Scientist: The site on this target, NrdH-redoxin from Gracilibacillus, is crowded with carboxylates on helices and loops, with a few basic and nonpolar side chains among them. Burying those groups costs them their water, so how does a nanobody compensate? The numbering here runs sequentially along each chain, with no antibody scheme.

The target is: MRKQHVIVYISDDCEACDHLVEFLRNHKVNFTLKNTSEDKVFLKELQQKNIYVTPAVLIGDSHKILGFDKEKLRRILGF

The starting nanobody is: QVQLVESGGGLVQPGRSLRLSCAASGYTLSSSLVAWYRQAPGKQRELVASIFRSGSTNYADSVKGRFTISRDNGKNTVYLQMNSLKPEDTAVYYCNVNSYDYWGQGTQVTVSS

Colleague: Every structure and outcome here comes from a computational prediction, and nothing is measured. At the start, the binder's CDR1 lies against target Asp18 and Glu22, its CDR2 reaches from Asp13 to Glu22, and its CDR3 spans Asp12, Asp18, Val21, Arg25, Asn35 and Glu38. Each mutant is built on and compared with the incumbent, the best design so far.

Scientist: How does Y100R, in CDR3, alter the interaction?

Colleague: It is predicted to enhance it, and this mutant becomes the incumbent. Binder Tyr100 hydrogen-bonds to target Asp12 and rests against Asp12, Asn35 and Glu38. Arginine forms a salt bridge with Asp12 and still touches Glu38. A positive charge between these acids probably outweighs the loss of binder Ser99's hydrogen bond to target Asp18.

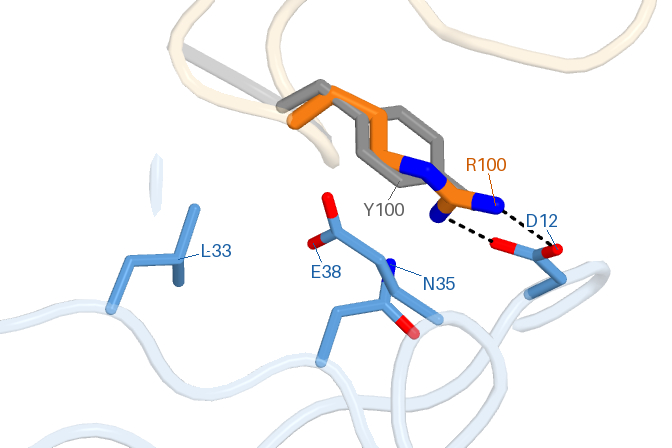
Y100R near target Asp12, Leu33, Asn35 and Glu38, with the old side chain gray, the new one orange and target residues blue. Only one of the repeated predictions is pictured each time, with dashes for its possible hydrogen bonds; the text counts only contacts that most of the models share.

Scientist: Does S50Q, in CDR2, improve complementarity?

Colleague: No, predicted binding worsens, so Ser50 stays. Its hydroxyl hydrogen-bonds to target Glu22. Glutamine could donate a similar bond from a longer side chain, but the mutant has no reliable pose, so contacts cannot explain the decline.

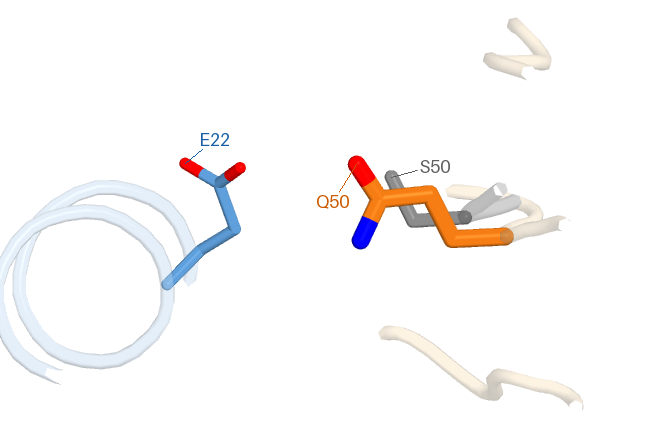
S50Q beside target Glu22.

Scientist: How would you categorise N98L, in CDR3?

Colleague: Affinity-reducing in the prediction, and it is set aside. Binder Asn98 hydrogen-bonds to target Arg25 and the backbone of Asp18, and touches Val21. Leucine gives up those bonds to lie against Val21 and Glu22. Binder Leu33 also loses touch with target Glu22, and binder Leu47 with target Asn26. In these surroundings, the new packing apparently fails to repay the losses.

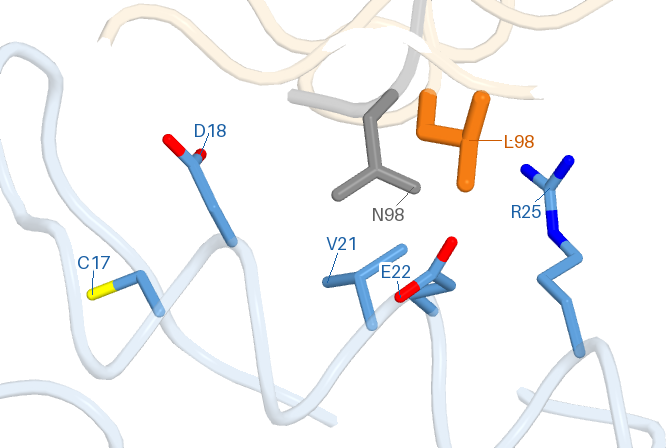
N98L among target Cys17, Asp18, Val21, Glu22 and Arg25.

Scientist: What does N96D, also in CDR3, do to the interaction?

Colleague: It is predicted to diminish it greatly, and the incumbent stands. Binder Asn96 hydrogen-bonds to target Arg25. Aspartate could in principle make that a salt bridge, but no dependable pose emerges. Perhaps another negative charge is unwelcome when binder Asp101 already pairs with Arg25 and the wider site is acidic.

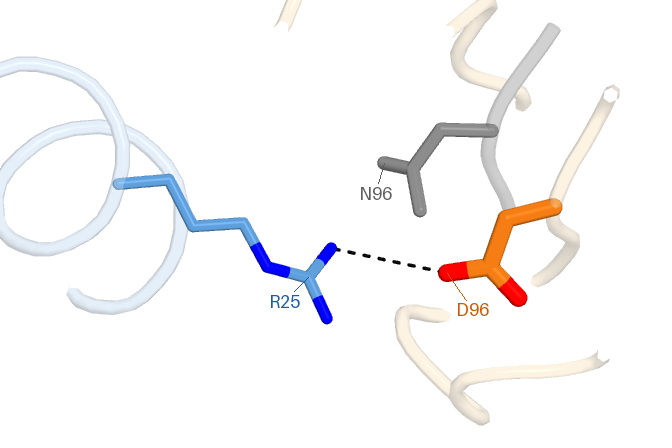
N96D beside target Arg25.

Scientist: Does N98Y give a better fit?

Colleague: No, computed binding is far worse, so Asn98 remains. Tyrosine puts a large ring where a compact amide bonds to target Asp18 and Arg25. Crowding is plausible, although the placement of this mutant is too uncertain to show it.

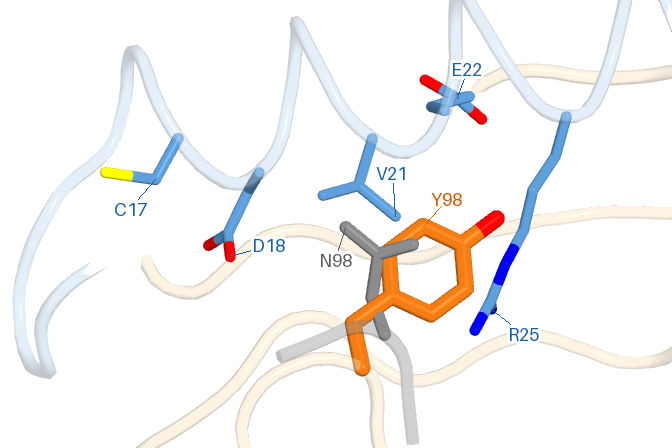
N98Y among target Cys17, Asp18, Val21, Glu22 and Arg25.

Scientist: Which category does the binder's CDR1 mutation L33A fall into?

Colleague: Strongly affinity-enhancing, as modelled, and it joins Y100R in the incumbent. Leucine leans on target Asp18 and Glu22. Alanine still touches Asp18 and adds a hydrogen bond to it through its own backbone. Binder Ser31 now meets target Asp12 and bonds backbone to backbone with Asp13, while the backbone of framework Arg45 bonds to target Lys28. Binder Asn98 loses its side-chain bond to target Arg25. I infer that removing nonpolar bulk from these acids lets CDR1 settle closer.

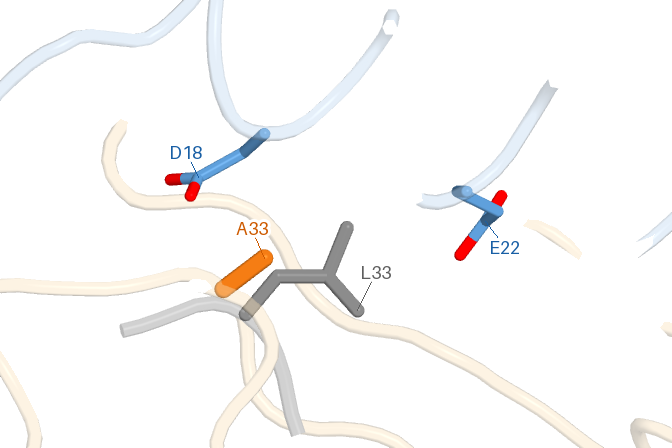
L33A beside target Asp18 and Glu22.

Scientist: How does A33H change the interaction?

Colleague: The predicted interaction is about the same, so Ala33 is kept. Histidine loses the backbone bond to target Asp18 but still touches that residue, and it hydrogen-bonds to Glu22. Binder Ser31 loses its contacts, while binder Phe52 gains one with target Glu15 and Asn98 regains its bond to target Arg25. A larger residue seems tolerable here if it offers the acids a polar partner.

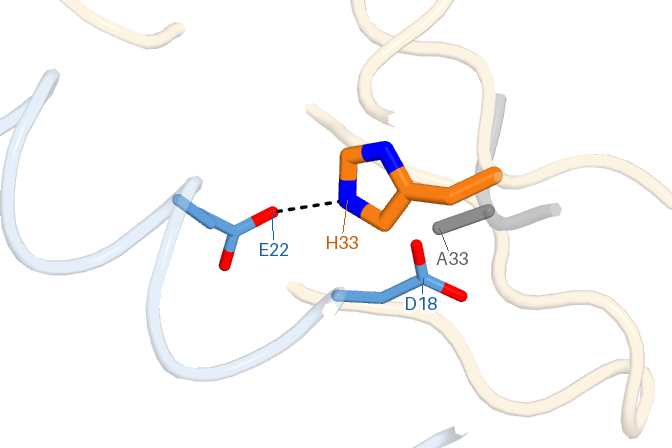
A33H beside target Asp18 and Glu22.

Scientist: Does the reversion R100Y improve complementarity now?

Colleague: No, modelled binding worsens sharply, and Arg100 stays. The salt bridge to target Asp12 becomes a neutral hydrogen bond, and the contacts of binder Ser31 and Arg45 disappear. New bonds from binder Arg53 and Ser99 to target Asp18, and from Asn98 to target Arg25, do not compensate. The charge at position 100 appears valuable with either leucine or alanine at binder position 33.

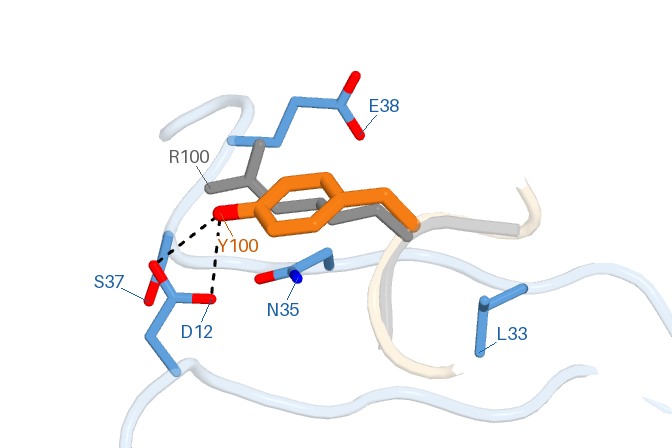
R100Y near target Asp12, Leu33, Asn35, Ser37 and Glu38.

Scientist: How do you classify A33V?

Colleague: As affinity-reducing in the model, which leaves Ala33 in place. Valine touches target Asp18 without the backbone bond, and binder Ser31 and Arg45 lose their contacts. Gains elsewhere, including a salt bridge from binder Arg53 to target Asp18, fall short. Like leucine, valine adds bulk without histidine's ability to bond to Glu22, which may explain why both trail alanine.

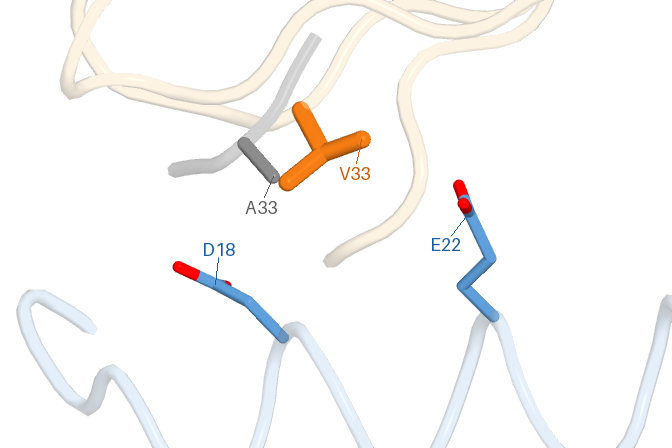
A33V beside target Asp18 and Glu22.

Scientist: What effect does S50N have on the interaction?

Colleague: It is expected to be much diminished, so serine is retained. Asparagine keeps the hydrogen bond to target Glu22 and packs against it too. However, binder Ser54 loses its backbone bond to target Glu15, and binder Asn98 loses its packing on target Asp18 and its backbone bond to Arg25. Accommodating this amide may shift the neighbouring loops.

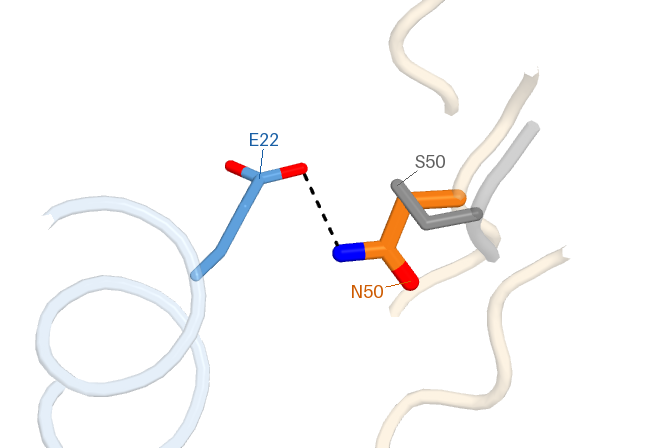
S50N beside target Glu22.

Scientist: Does N98L improve the fit of the present incumbent?

Colleague: Yes, predicted binding improves, making Y100R/L33A/N98L the incumbent. Binder Asn98 now touches target Asp18 and Val21, with a backbone bond to Arg25. Leucine instead covers Val21 and Glu22, and binder Ser31 gains a hydrogen bond to target Asp13. Only L33A separates this from the earlier N98L mutant. With Ala33, asparagine has fewer bonds to surrender, and leucine may no longer compete with binder Leu33 for room at Glu22.

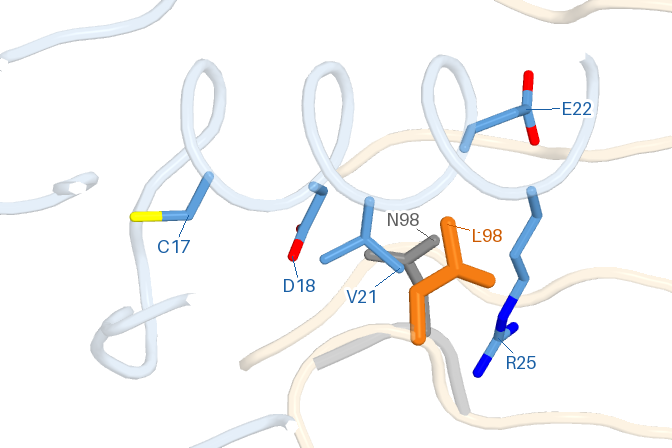
N98L among target Cys17, Asp18, Val21, Glu22 and Arg25.

Scientist: What is the category for S54R, in CDR2?

Colleague: Strongly affinity-reducing, by prediction, and it is dropped. Binder Ser54 holds target Glu15 through both its backbone and its hydroxyl. Arginine replaces that arrangement with a salt bridge, and binder Ser31 loses its hold on target Asp12 and Asp13. Close hydrogen bonding probably positions the loops better here than a long, flexible cation does.

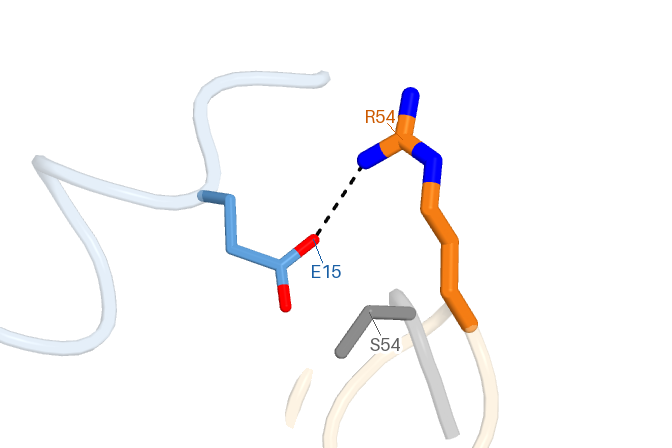
S54R beside target Glu15.

Scientist: How does S32G, in CDR1, affect the interaction?

Colleague: The computed interaction is diminished, so Ser32 stays. Serine and glycine both only graze target Asp18. Yet the neighbouring binder Ser31 loses its contacts with target Asp12 and Asp13, while binder Leu47 gains one with target Asn26. Glycine's extra backbone freedom may loosen CDR1.

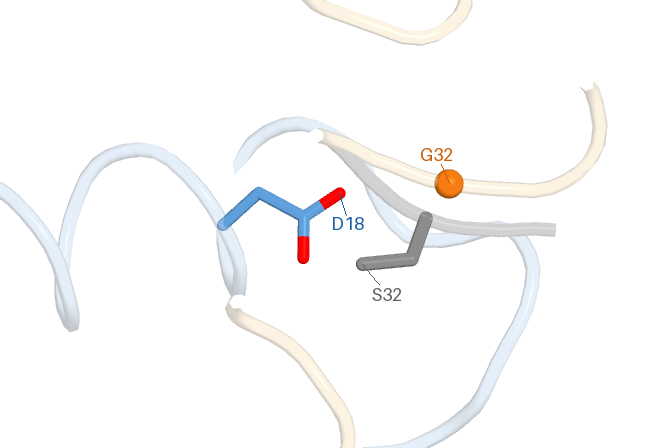
S32G near target Asp18.

Scientist: Does S50Q improve complementarity in this background?

Colleague: No, predicted binding is essentially unchanged, and the incumbent holds. Glutamine keeps serine's hydrogen bond to target Glu22 and adds packing there, but binder Leu47 and Leu98 lose their contact with that residue. It looks like an even trade. Glutamine is tolerated now that both L33A and N98L are present, though neither can be credited alone.

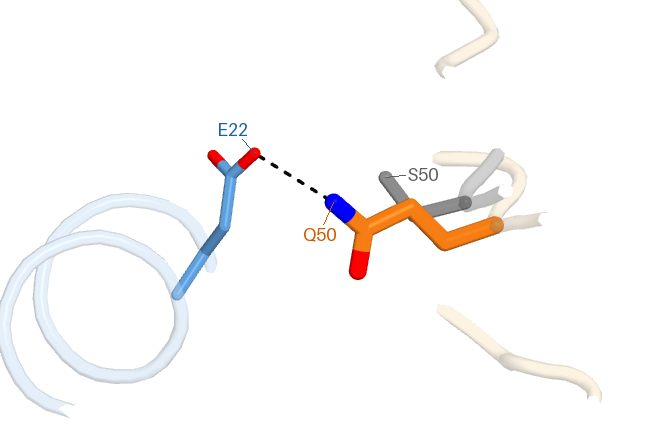
S50Q beside target Glu22.

Scientist: How would you categorise L98A?

Colleague: Markedly affinity-reducing in the prediction, so Leu98 is kept. Alanine touches target Asp18 but gives up leucine's packing on Val21 and Glu22. Binder Ser31 also loses its contact with target Asp12 and its side-chain bond to Asp13. A methyl group is presumably too short to cover this patch.

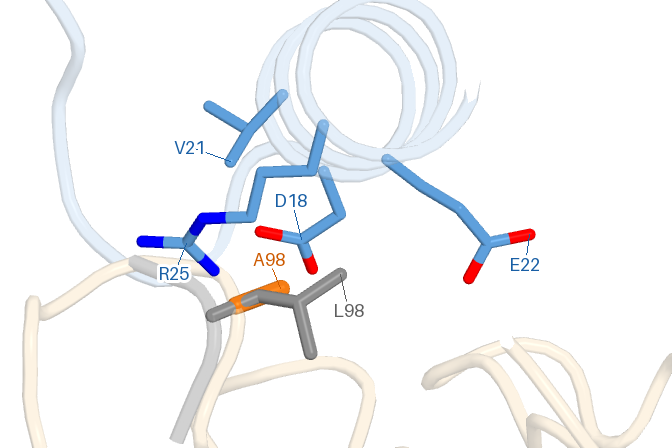
L98A among target Asp18, Val21, Glu22 and Arg25.

Scientist: What does Y27E, in CDR1, do to the interaction?

Colleague: It is predicted to weaken it, and Tyr27 remains. Tyrosine just brushes target Asp12, and glutamate finds no lasting partner. Binder Ser31 loses its contacts, although binder Arg100 gains a salt bridge to target Glu38 and Tyr37 touches target Arg25. Repulsion from Asp12, or loss of the ring's support for the loop, could be responsible.

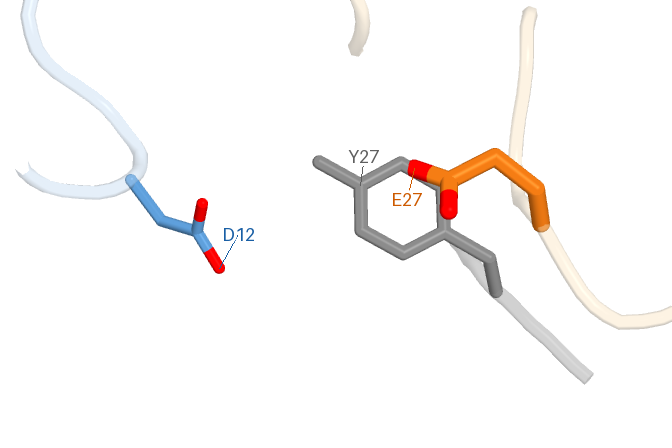
Y27E near target Asp12.

Scientist: Does S30N, in the same loop, improve the fit?

Colleague: No, modelled binding worsens, and the mutation is discarded. Binder Ser30 hardly reaches target Asp13, and asparagine makes no consistent contact. Binder Ser31 again lets go of target Asp12 and Asp13. The direct contacts explain little, so I suspect a change in loop shape.

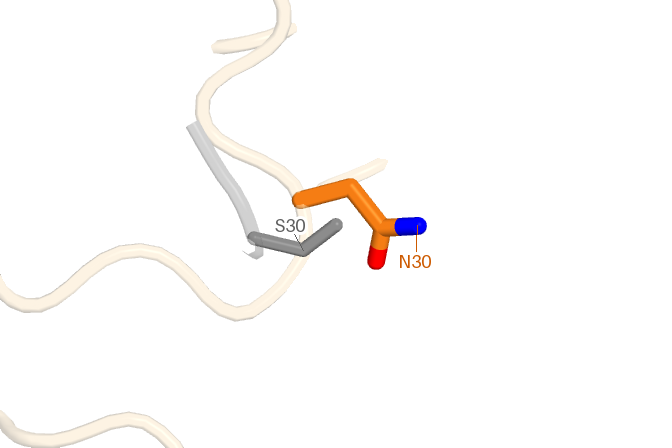
S30N, with no target residue close enough to be drawn.

Scientist: Which category fits S99R, in CDR3?

Colleague: Strongly affinity-reducing, as computed, so Ser99 stays. Serine hydrogen-bonds to target Asp12 and, through its backbone, to Asn35. Arginine keeps the Asn35 bond, lies against Ser11 and Asp12, bonds to the backbone of Cys14 and forms a salt bridge with Asp18. Binder Arg100 also pairs with target Glu38. But serine's Asp12 bond and all of binder Ser31's contacts vanish, which suggests that the long side chain displaces CDR1.

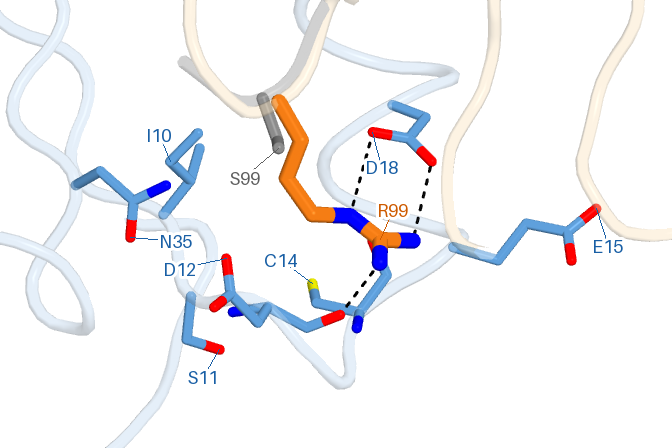
S99R among target Ile10, Ser11, Asp12, Cys14, Glu15, Asp18 and Asn35.

Scientist: Which design comes out best overall?

Colleague: Y100R/L33A/N98L, which is predicted to bind far better than the start, with a confidently modelled interface.

Its sequence is: QVQLVESGGGLVQPGRSLRLSCAASGYTLSSSAVAWYRQAPGKQRELVASIFRSGSTNYADSVKGRFTISRDNGKNTVYLQMNSLKPEDTAVYYCNVLSRDYWGQGTQVTVSS

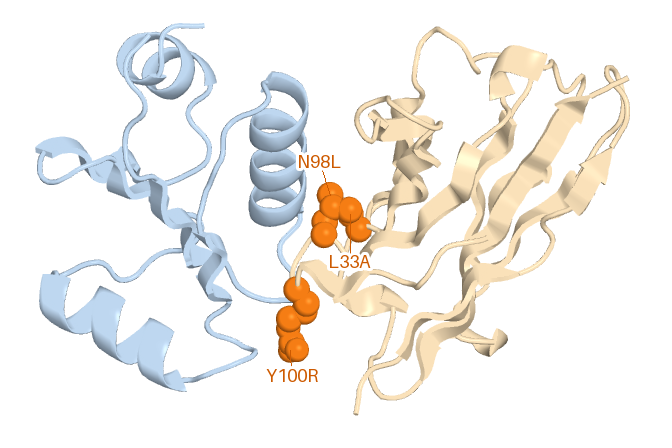
The final complex, with the target pale blue, the binder pale orange and the side chains that differ from the start as orange spheres.

Scientist: So what does this target want from a binder?

Colleague: The predictions favor positive charge in particular places: binder Arg100 pairs with target Asp12, and Arg53 with target Asp13. Small hydroxyl side chains serve the acids too, with binder Ser31 at Asp13, Ser54 at Glu15, Ser50 at Glu22 and Ser99 at Asp12. Alanine at binder position 33 lets the backbone reach target Asp18, and histidine does about as well by bonding to Glu22. With Ala33 present, leucine is favored at 98 to cover target Val21 and Glu22. Binder Phe52 packs along the same helix, while Asn96 and Asp101 hold target Arg25.

The predictions argue against valine or leucine at binder position 33, alanine or tyrosine at 98, asparagine at 50, and acids at 27 or 96. Arginine at 54 or 99 fares badly despite forming salt bridges. They also favor leaving Ser30 and Ser32 alone, because residues that scarcely meet the target may still hold CDR1 against its Asp12 and Asp13.